Engineer: The target is an antitoxin Xre/MbcA/ParS-like toxin-binding domain-containing protein from Azospirillaceae: MLDFNAMLDSDAAFDRAVEVLGTVERAMDWMQCKDSALGARPRDLVNTGDGLAQVLHCLRRIELDQRV

The starting binder is a nanobody: QVQLQESGGGTVQPGGSLKLSCSAAPEITSSIYAMGWFRQAPGQEREFVAGIRWFGDSTYYADSVKGRFTISRDNAMNAVYLQMNSVKAEDTAVYYCAALVGRRDLRRPEDVDYWGQGTQVTVSS

Co-folded model of the target and the binder:
Amino acid sequence: MLDFNAMLDSDAAFDRAVEVLGTVERAMDWMQCKDSALGARPRDLVNTGDGLAQVLHCLRRIELDQRV
Amino acid sequence: QVQLQESGGGTVQPGGSLKLSCSAAPEITSSIYAMGWFRQAPGQEREFVAGIRWFGDSTYYADSVKGRFTISRDNAMNAVYLQMNSVKAEDTAVYYCAALVGRRDLRRPEDVDYWGQGTQVTVSS
Repeated sequence: MLDFNAMLDSDAAFDRAVEVLGTVERAMDWMQCKDSALGARPRDLVNTGDGLAQVLHCLRRIELDQRV
Repeated sequence: QVQLQESGGGTVQPGGSLKLSCSAAPEITSSIYAMGWFRQAPGQEREFVAGIRWFGDSTYYADSVKGRFTISRDNAMNAVYLQMNSVKAEDTAVYYCAALVGRRDLRRPEDVDYWGQGTQVTVSS
């Protein structure tokens, strides 16, 4: 059985990244590279308690900036 | 053009084990959303066996294989694996690797973007 909290959250965050960034390729690139605002790779944060919230907040900021 | 290459098929006794491998061509690896396995026995429709999300560790299994088969991946090798344990005669089929490069349902064969050529697994005493 999948670890519901860890695996669902990380893949849900990835799906959110695809929605915000537009493609699977862009989401994967973003997840795997150190982000200056986060100070870490998003993929290293999504399976941590506080890190998931930081990643989702960062994606929301990116989304709002795109609407400008 | 072959974007997915399966290996590891063969003959195995009931109760035995076999491990299938599938590698993705470099041209598609940056776009992979999910990968998995389907199988098709003679006279049957191609049916979902197991799938795995490419980013995280979410996995999915058909009820008929739960507890016996394990799907895994190695992103550095661009590969997905199917460990088949406690095999039964009804597991005899051609096994196809499948890949989605967009957000769709891997469990539906009509949503699959790339298919492997298939590898035969035969369970016989």

Where do they meet?

Analyst: On a mostly helical surface. Numbering each chain sequentially, the binder's Phe55, in CDR2, lies against the target's Ser10, Phe14, Met28, Met31, Arg43 and Val46. The binder's Arg53 forms salt bridges with target Asp11 and Asp15, and CDR1 and CDR3 also reach Asp15. All structures here, and all verdicts on whether binding rises, falls or holds, are computed rather than measured.

Engineer: What about threonine in place of both Ser31 and Ser58? Ser31, in CDR1, grazes target Val24 and Glu25, while Ser58, in CDR2, hydrogen-bonds to target Asp11 through backbone and side chain.

Analyst: Predicted binding is far weaker than for the starting design, and no reliable pose emerges. Threonine keeps the hydroxyl, so its extra methyl may be awkward, but neither mutation can be singled out.

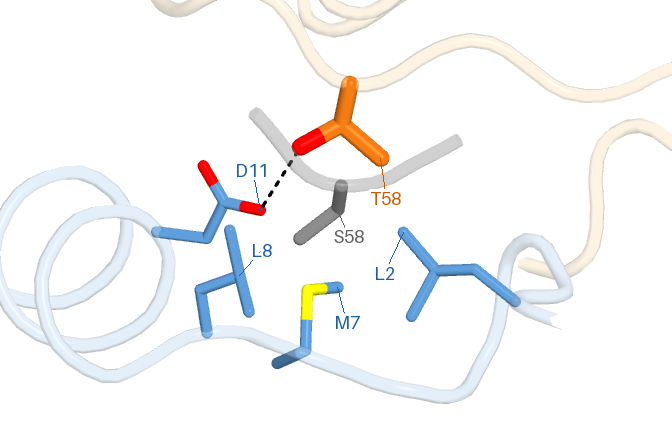
Threonine in place of Ser58 near target Met7, Leu8 and Asp11, with the old side chain gray, the new one orange and target residues blue. In every panel, a dashed line is a polar contact in that particular model; the description keeps to bonds found in a majority of the models.

Engineer: And leucine in place of Tyr33? That CDR1 tyrosine rests against target Asp15 and Val24 and hydrogen-bonds to the aspartate.

Analyst: This is expected to reduce affinity sharply. The binder cannot be placed with confidence, plausibly because leucine has neither the reach nor the hydroxyl to engage the carboxylate.

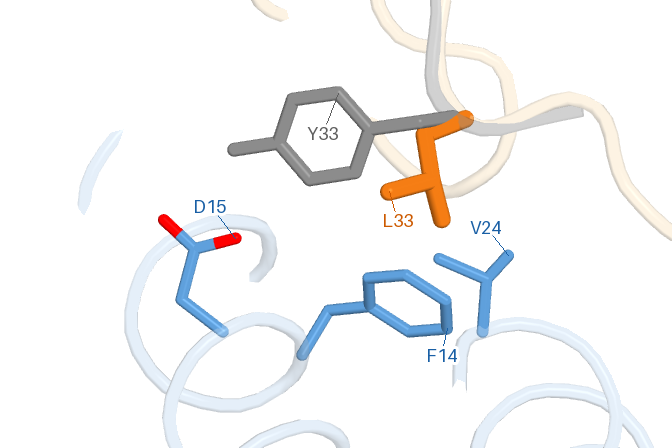
Leucine in place of Tyr33, laid onto the earlier pose beside target Phe14, Asp15 and Val24.

Engineer: Suppose we put glutamine in place of Tyr33 and methionine in place of Phe55, changing the partners of target Asp15 and Phe14.

Analyst: The modelled interface deteriorates badly, leaving no dependable contacts to read. Both flat rings become flexible chains, which may fit less snugly, though their separate effects are unknown.

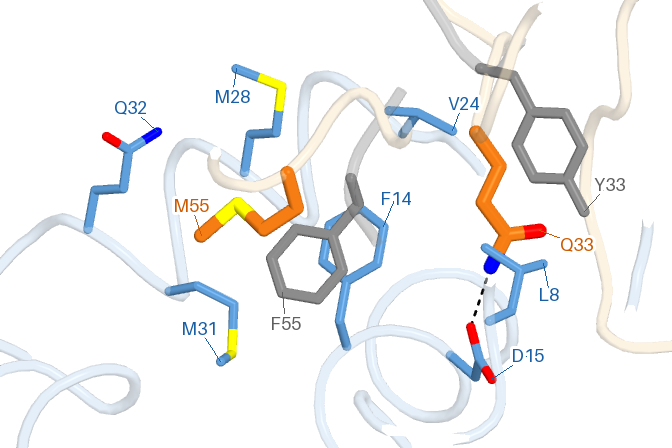
Methionine in place of Phe55 and glutamine in place of Tyr33, with target Phe14, Asp15, Val24 and Met28.

Engineer: Ser30, in CDR1, only brushes target Val24 and Glu25. What does alanine in place of Ser30 do?

Analyst: It is predicted to diminish binding greatly, and the pose becomes uncertain. Such faint contacts don't explain that; perhaps the hydroxyl helps shape the loop.

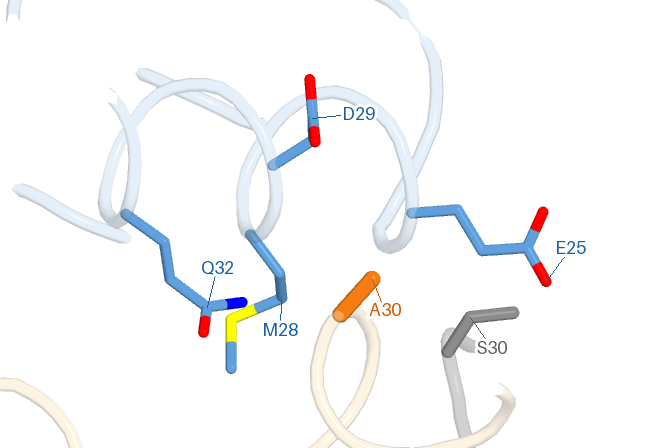
Alanine in place of Ser30, near target Glu25, Met28 and Asp29.

Engineer: How about arginine in place of Ser31, at the edge of target Val24 and Glu25, with tryptophan in place of Phe55, on the patch around target Phe14?

Analyst: Predicted affinity decreases steeply. Arg31 just skims target Val24. Trp55 meets target Phe14, Val24 and Met28 but gives up Ser10, Met31, Arg43 and Val46, and the binder's Gly56 loses its backbone hydrogen bond to target Asp11. The larger ring may displace CDR2, although arginine could contribute.

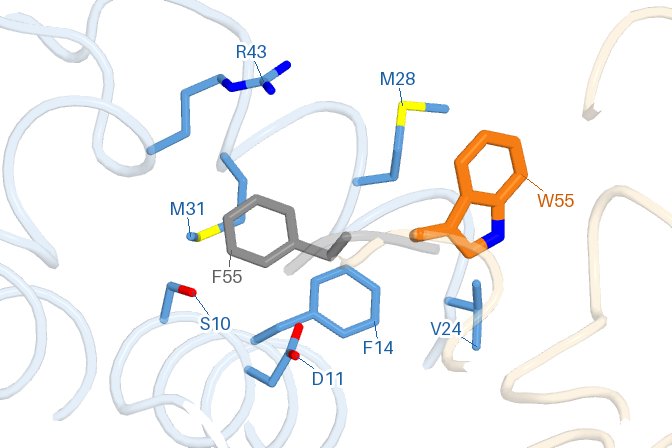
Tryptophan in place of Phe55, among target Phe14, Val24, Met28 and Met31.

Engineer: Thr59, in CDR2, has no consistent contact with the target. What happens with tyrosine in place of Thr59?

Analyst: Predicted binding is much weaker, with no trustworthy pose. The contacts offer no explanation, though a bulky ring might disturb its CDR2 neighbors.

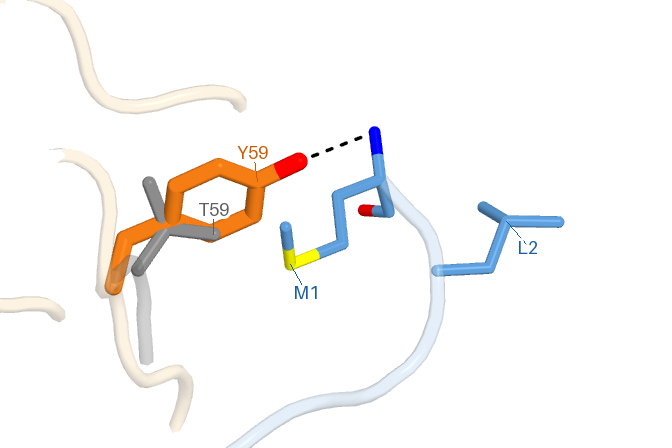
Tyrosine in place of Thr59, with target Met1 and Leu2.

Engineer: Take glycine in place of Asp57 and threonine in place of Arg103. Asp57, in CDR2, lightly touches target Ser10 and Asp11; Arg103, in CDR3, lies against target Asp15 and Val18.

Analyst: The modelled interface improves, and this design becomes the current lead, carrying both mutations forward. Gly57 makes a backbone hydrogen bond to target Asp11, while Thr103 keeps only the contact with target Val18. Glycine probably removes repulsion between two aspartates and lets the backbone turn toward the target, but neither mutation appears alone.

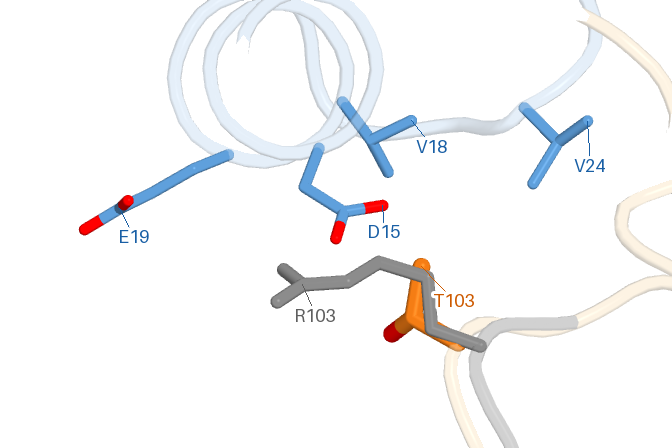
Threonine in place of Arg103, beside target Asp15, Val18 and Glu19.

Engineer: From there, what about asparagine in place of Ser30 and aspartate in place of Phe55? The serine grazes target Val24, Glu25 and Met28, and the ring still covers its patch.

Analyst: The pair is expected to reduce affinity severely, and no clear pose remains. Burying a charge against phenylalanine and methionines is likely costly; asparagine's share is unknown.

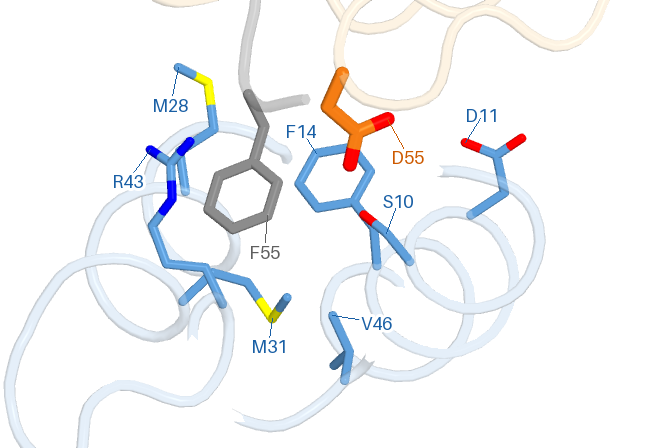
Aspartate in place of Phe55, among target Phe14, Met28, Met31 and Arg43.

Engineer: And threonine in place of Val101, a CDR3 residue in faint contact with target Val24?

Analyst: Predicted affinity is essentially unchanged, so the current lead keeps valine. The similarly shaped threonine makes the same faint contact, suggesting that polarity matters little here.

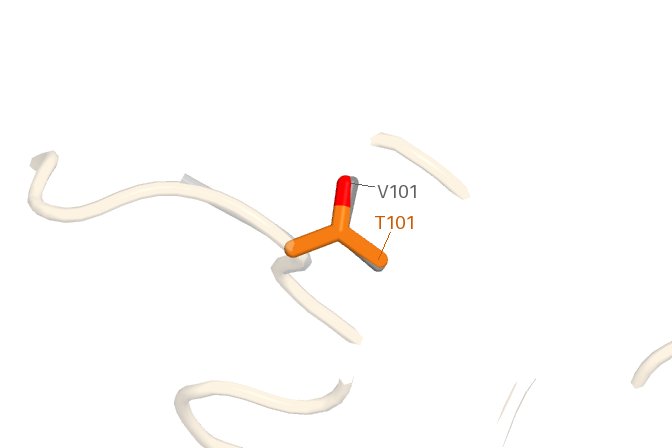
Threonine in place of Val101, with no target residue close enough to draw.

Engineer: Its neighbor Gly102 also skims target Val24. What does serine in place of Gly102 give?

Analyst: That mutation is predicted to boost binding, and it joins the current lead. Ser102 still only skims the same valine, so contacts don't account for the gain. Serine may steady CDR3, since it allows fewer backbone conformations than glycine.

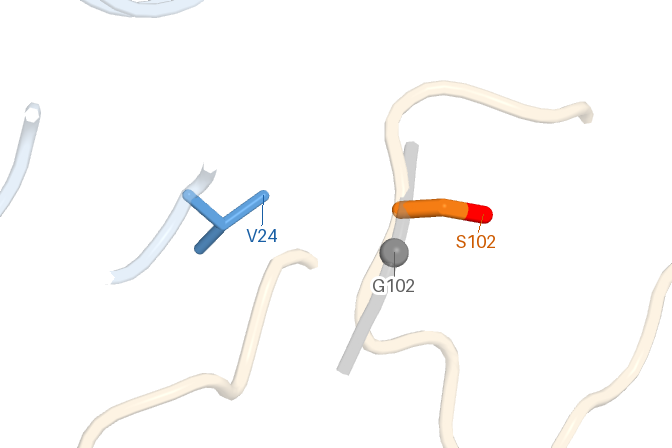
Serine in place of Gly102, near target Val24.

Engineer: What about proline in place of Phe55, whose ring sits against target Phe14, Met28 and Met31?

Analyst: Predicted binding is far weaker than for the current lead, with no settled pose. Proline probably covers too little of the patch and may also distort the turn.

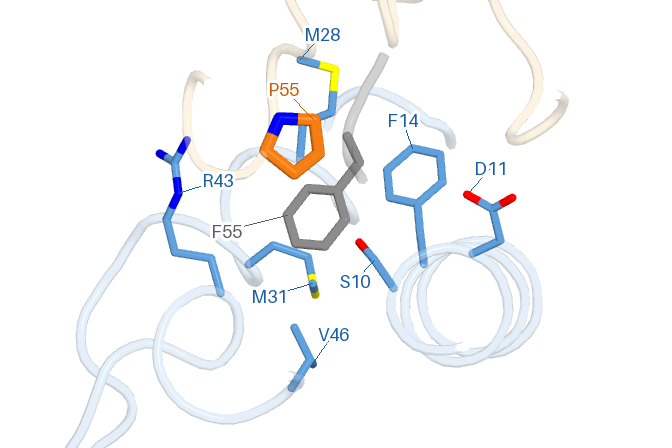
Proline in place of Phe55, among target Phe14, Met28, Met31 and Val46.

Engineer: Back at the light contact with target Val24, how does isoleucine in place of Val101 fare?

Analyst: The modelled interface holds about steady, and the mutation isn't kept. Isoleucine also hardly reaches the target, so its extra carbon seems to have little to bury against.

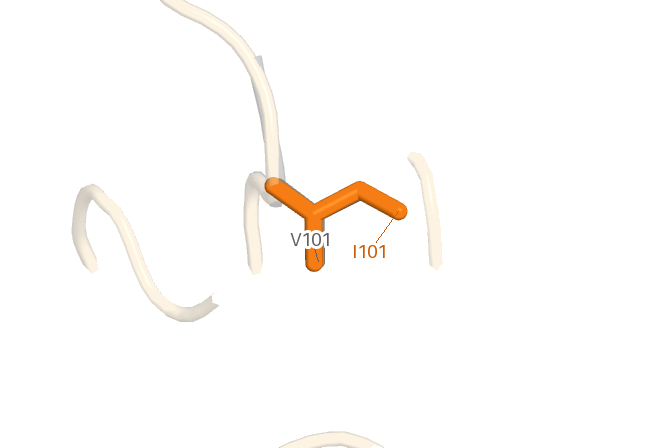
Isoleucine in place of Val101, with no target residue near enough to show.

Engineer: Gly57 hydrogen-bonds to target Asp11 through its backbone. What follows from isoleucine in place of Gly57?

Analyst: Predicted affinity decreases greatly. Ile57 retains that bond, but the binder's Gly56 loses its own to target Asp11, and Phe55 loses contact with target Ser10. A branched side chain likely reshapes the turn at its neighbors' expense.

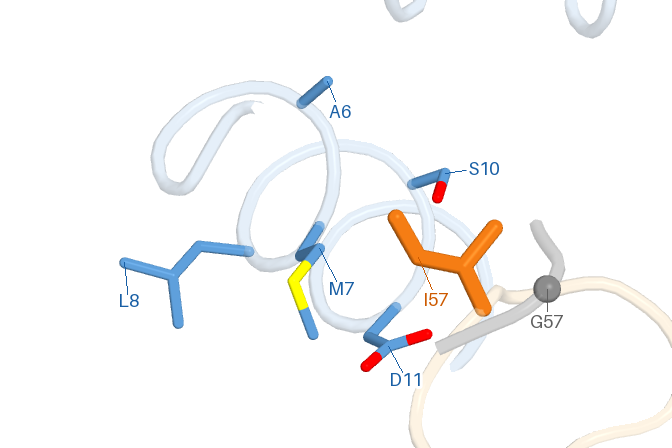
Isoleucine in place of Gly57, near target Leu8, Ser10 and Asp11.

Engineer: Consider methionine in place of Ser58 with isoleucine in place of Tyr60, both in CDR2. The serine hydrogen-bonds to the target's Asp11 and Leu8 backbone, and the tyrosine leans on target Asn5.

Analyst: Predicted binding stays about the same, and the current lead stands. Met58 loses the hydroxyl's bonds but keeps the backbone bond to target Asp11 and settles against target Met7 and Leu8. Ile60 makes no lasting contact. New hydrophobic packing may offset the losses.

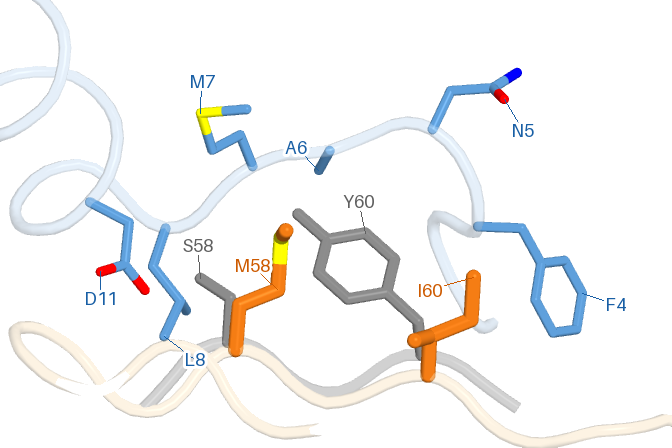
Methionine in place of Ser58 and isoleucine in place of Tyr60, with target Asn5, Met7, Leu8 and Asp11.

Engineer: And valine in place of Phe55, on the hydrophobic patch around target Phe14?

Analyst: The modelled interface deteriorates sharply, and the binder's placement is unreliable. Valine is nonpolar but short, which suggests that the patch needs the ring's size and shape too.

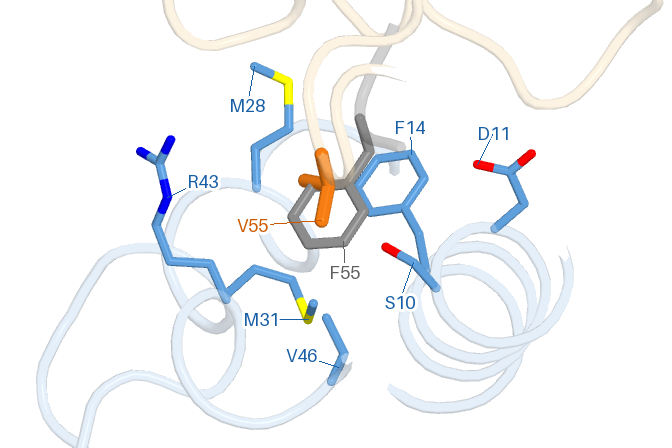
Valine in place of Phe55, among target Phe14, Met28, Met31 and Val46.

Engineer: What of alanine in place of Phe55, on that patch, with serine in place of Gly56, whose backbone bonds to target Asp11?

Analyst: Together they are predicted to diminish binding severely, with no credible pose. Alanine would leave the patch largely bare, and serine might strain the turn, but the effects can't be separated.

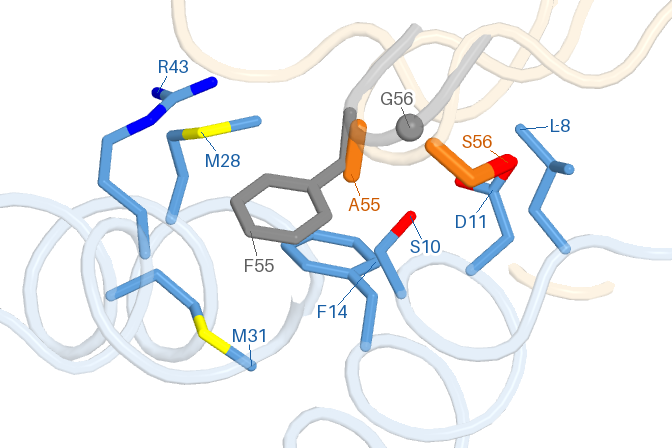
Alanine in place of Phe55 and serine in place of Gly56, laid onto the earlier pose near target Asp11, Phe14 and Met28.

Engineer: How about tyrosine in place of Phe55 and asparagine in place of Gly57? The old residues contact that patch and target Asp11, respectively.

Analyst: Predicted affinity decreases by a wide margin, and the pose is unresolved. Tyrosine's hydroxyl may lack a partner or room in the patch, or asparagine may alter the turn.

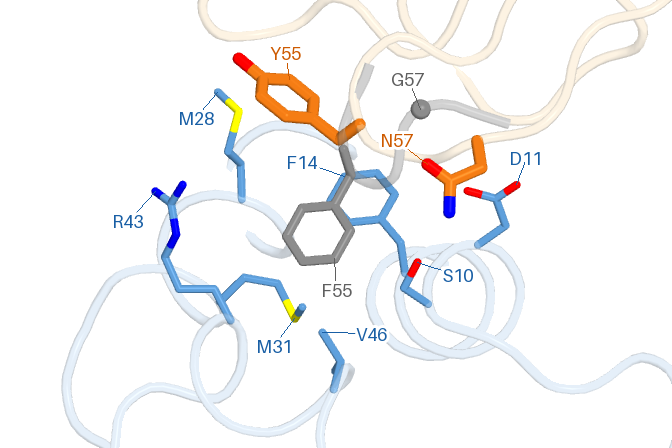
Tyrosine in place of Phe55 and asparagine in place of Gly57, with target Asp11, Phe14, Met31 and Arg43.

Engineer: Which design comes out best overall?

Analyst: The one with glycine in place of Asp57, serine in place of Gly102 and threonine in place of Arg103. Its interface is confidently modelled, and its predicted binding is far stronger than at the start: QVQLQESGGGTVQPGGSLKLSCSAAPEITSSIYAMGWFRQAPGQEREFVAGIRWFGGSTYYADSVKGRFTISRDNAMNAVYLQMNSVKAEDTAVYYCAALVSTRDLRRPEDVDYWGQGTQVTVSS

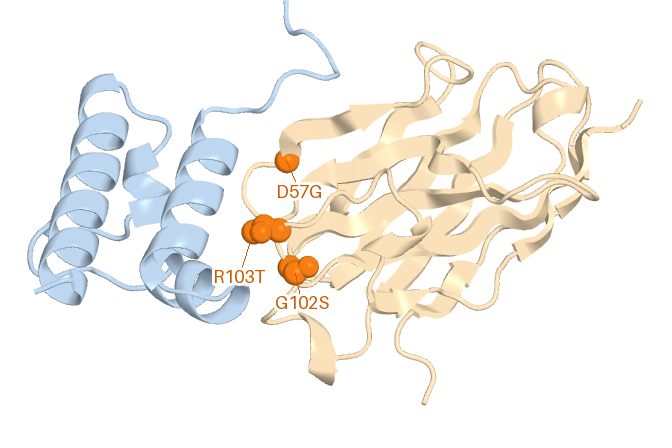
The final complex, with the target pale blue, the binder pale orange and side chains that differ from the start as orange spheres.

Engineer: So what does this target want from a binder?

Analyst: The predictions favor phenylalanine at binder position 55, against target Phe14, Met28, Met31 and Val46. Every design replacing it fares far worse, though only proline and valine appear alone. They also favor hydrogen-bond donors around the target's aspartates: the backbones of Gly56, Gly57 and Ser58 for Asp11, Tyr33 for Asp15, and the positively charged Arg53, never varied, for both.

In the binder's CDR3, they favor serine at 102, accommodate threonine at 103 against target Val18, and accept valine, threonine or isoleucine at 101. Methionine at 58 with isoleucine at 60 is tolerated as a pair. They argue against leucine at 33 and against branched bulk, or possibly negative charge, at 57. They also counsel care with Ser30 and Thr59, where a mutation can greatly weaken predicted binding despite little or no contact with the target.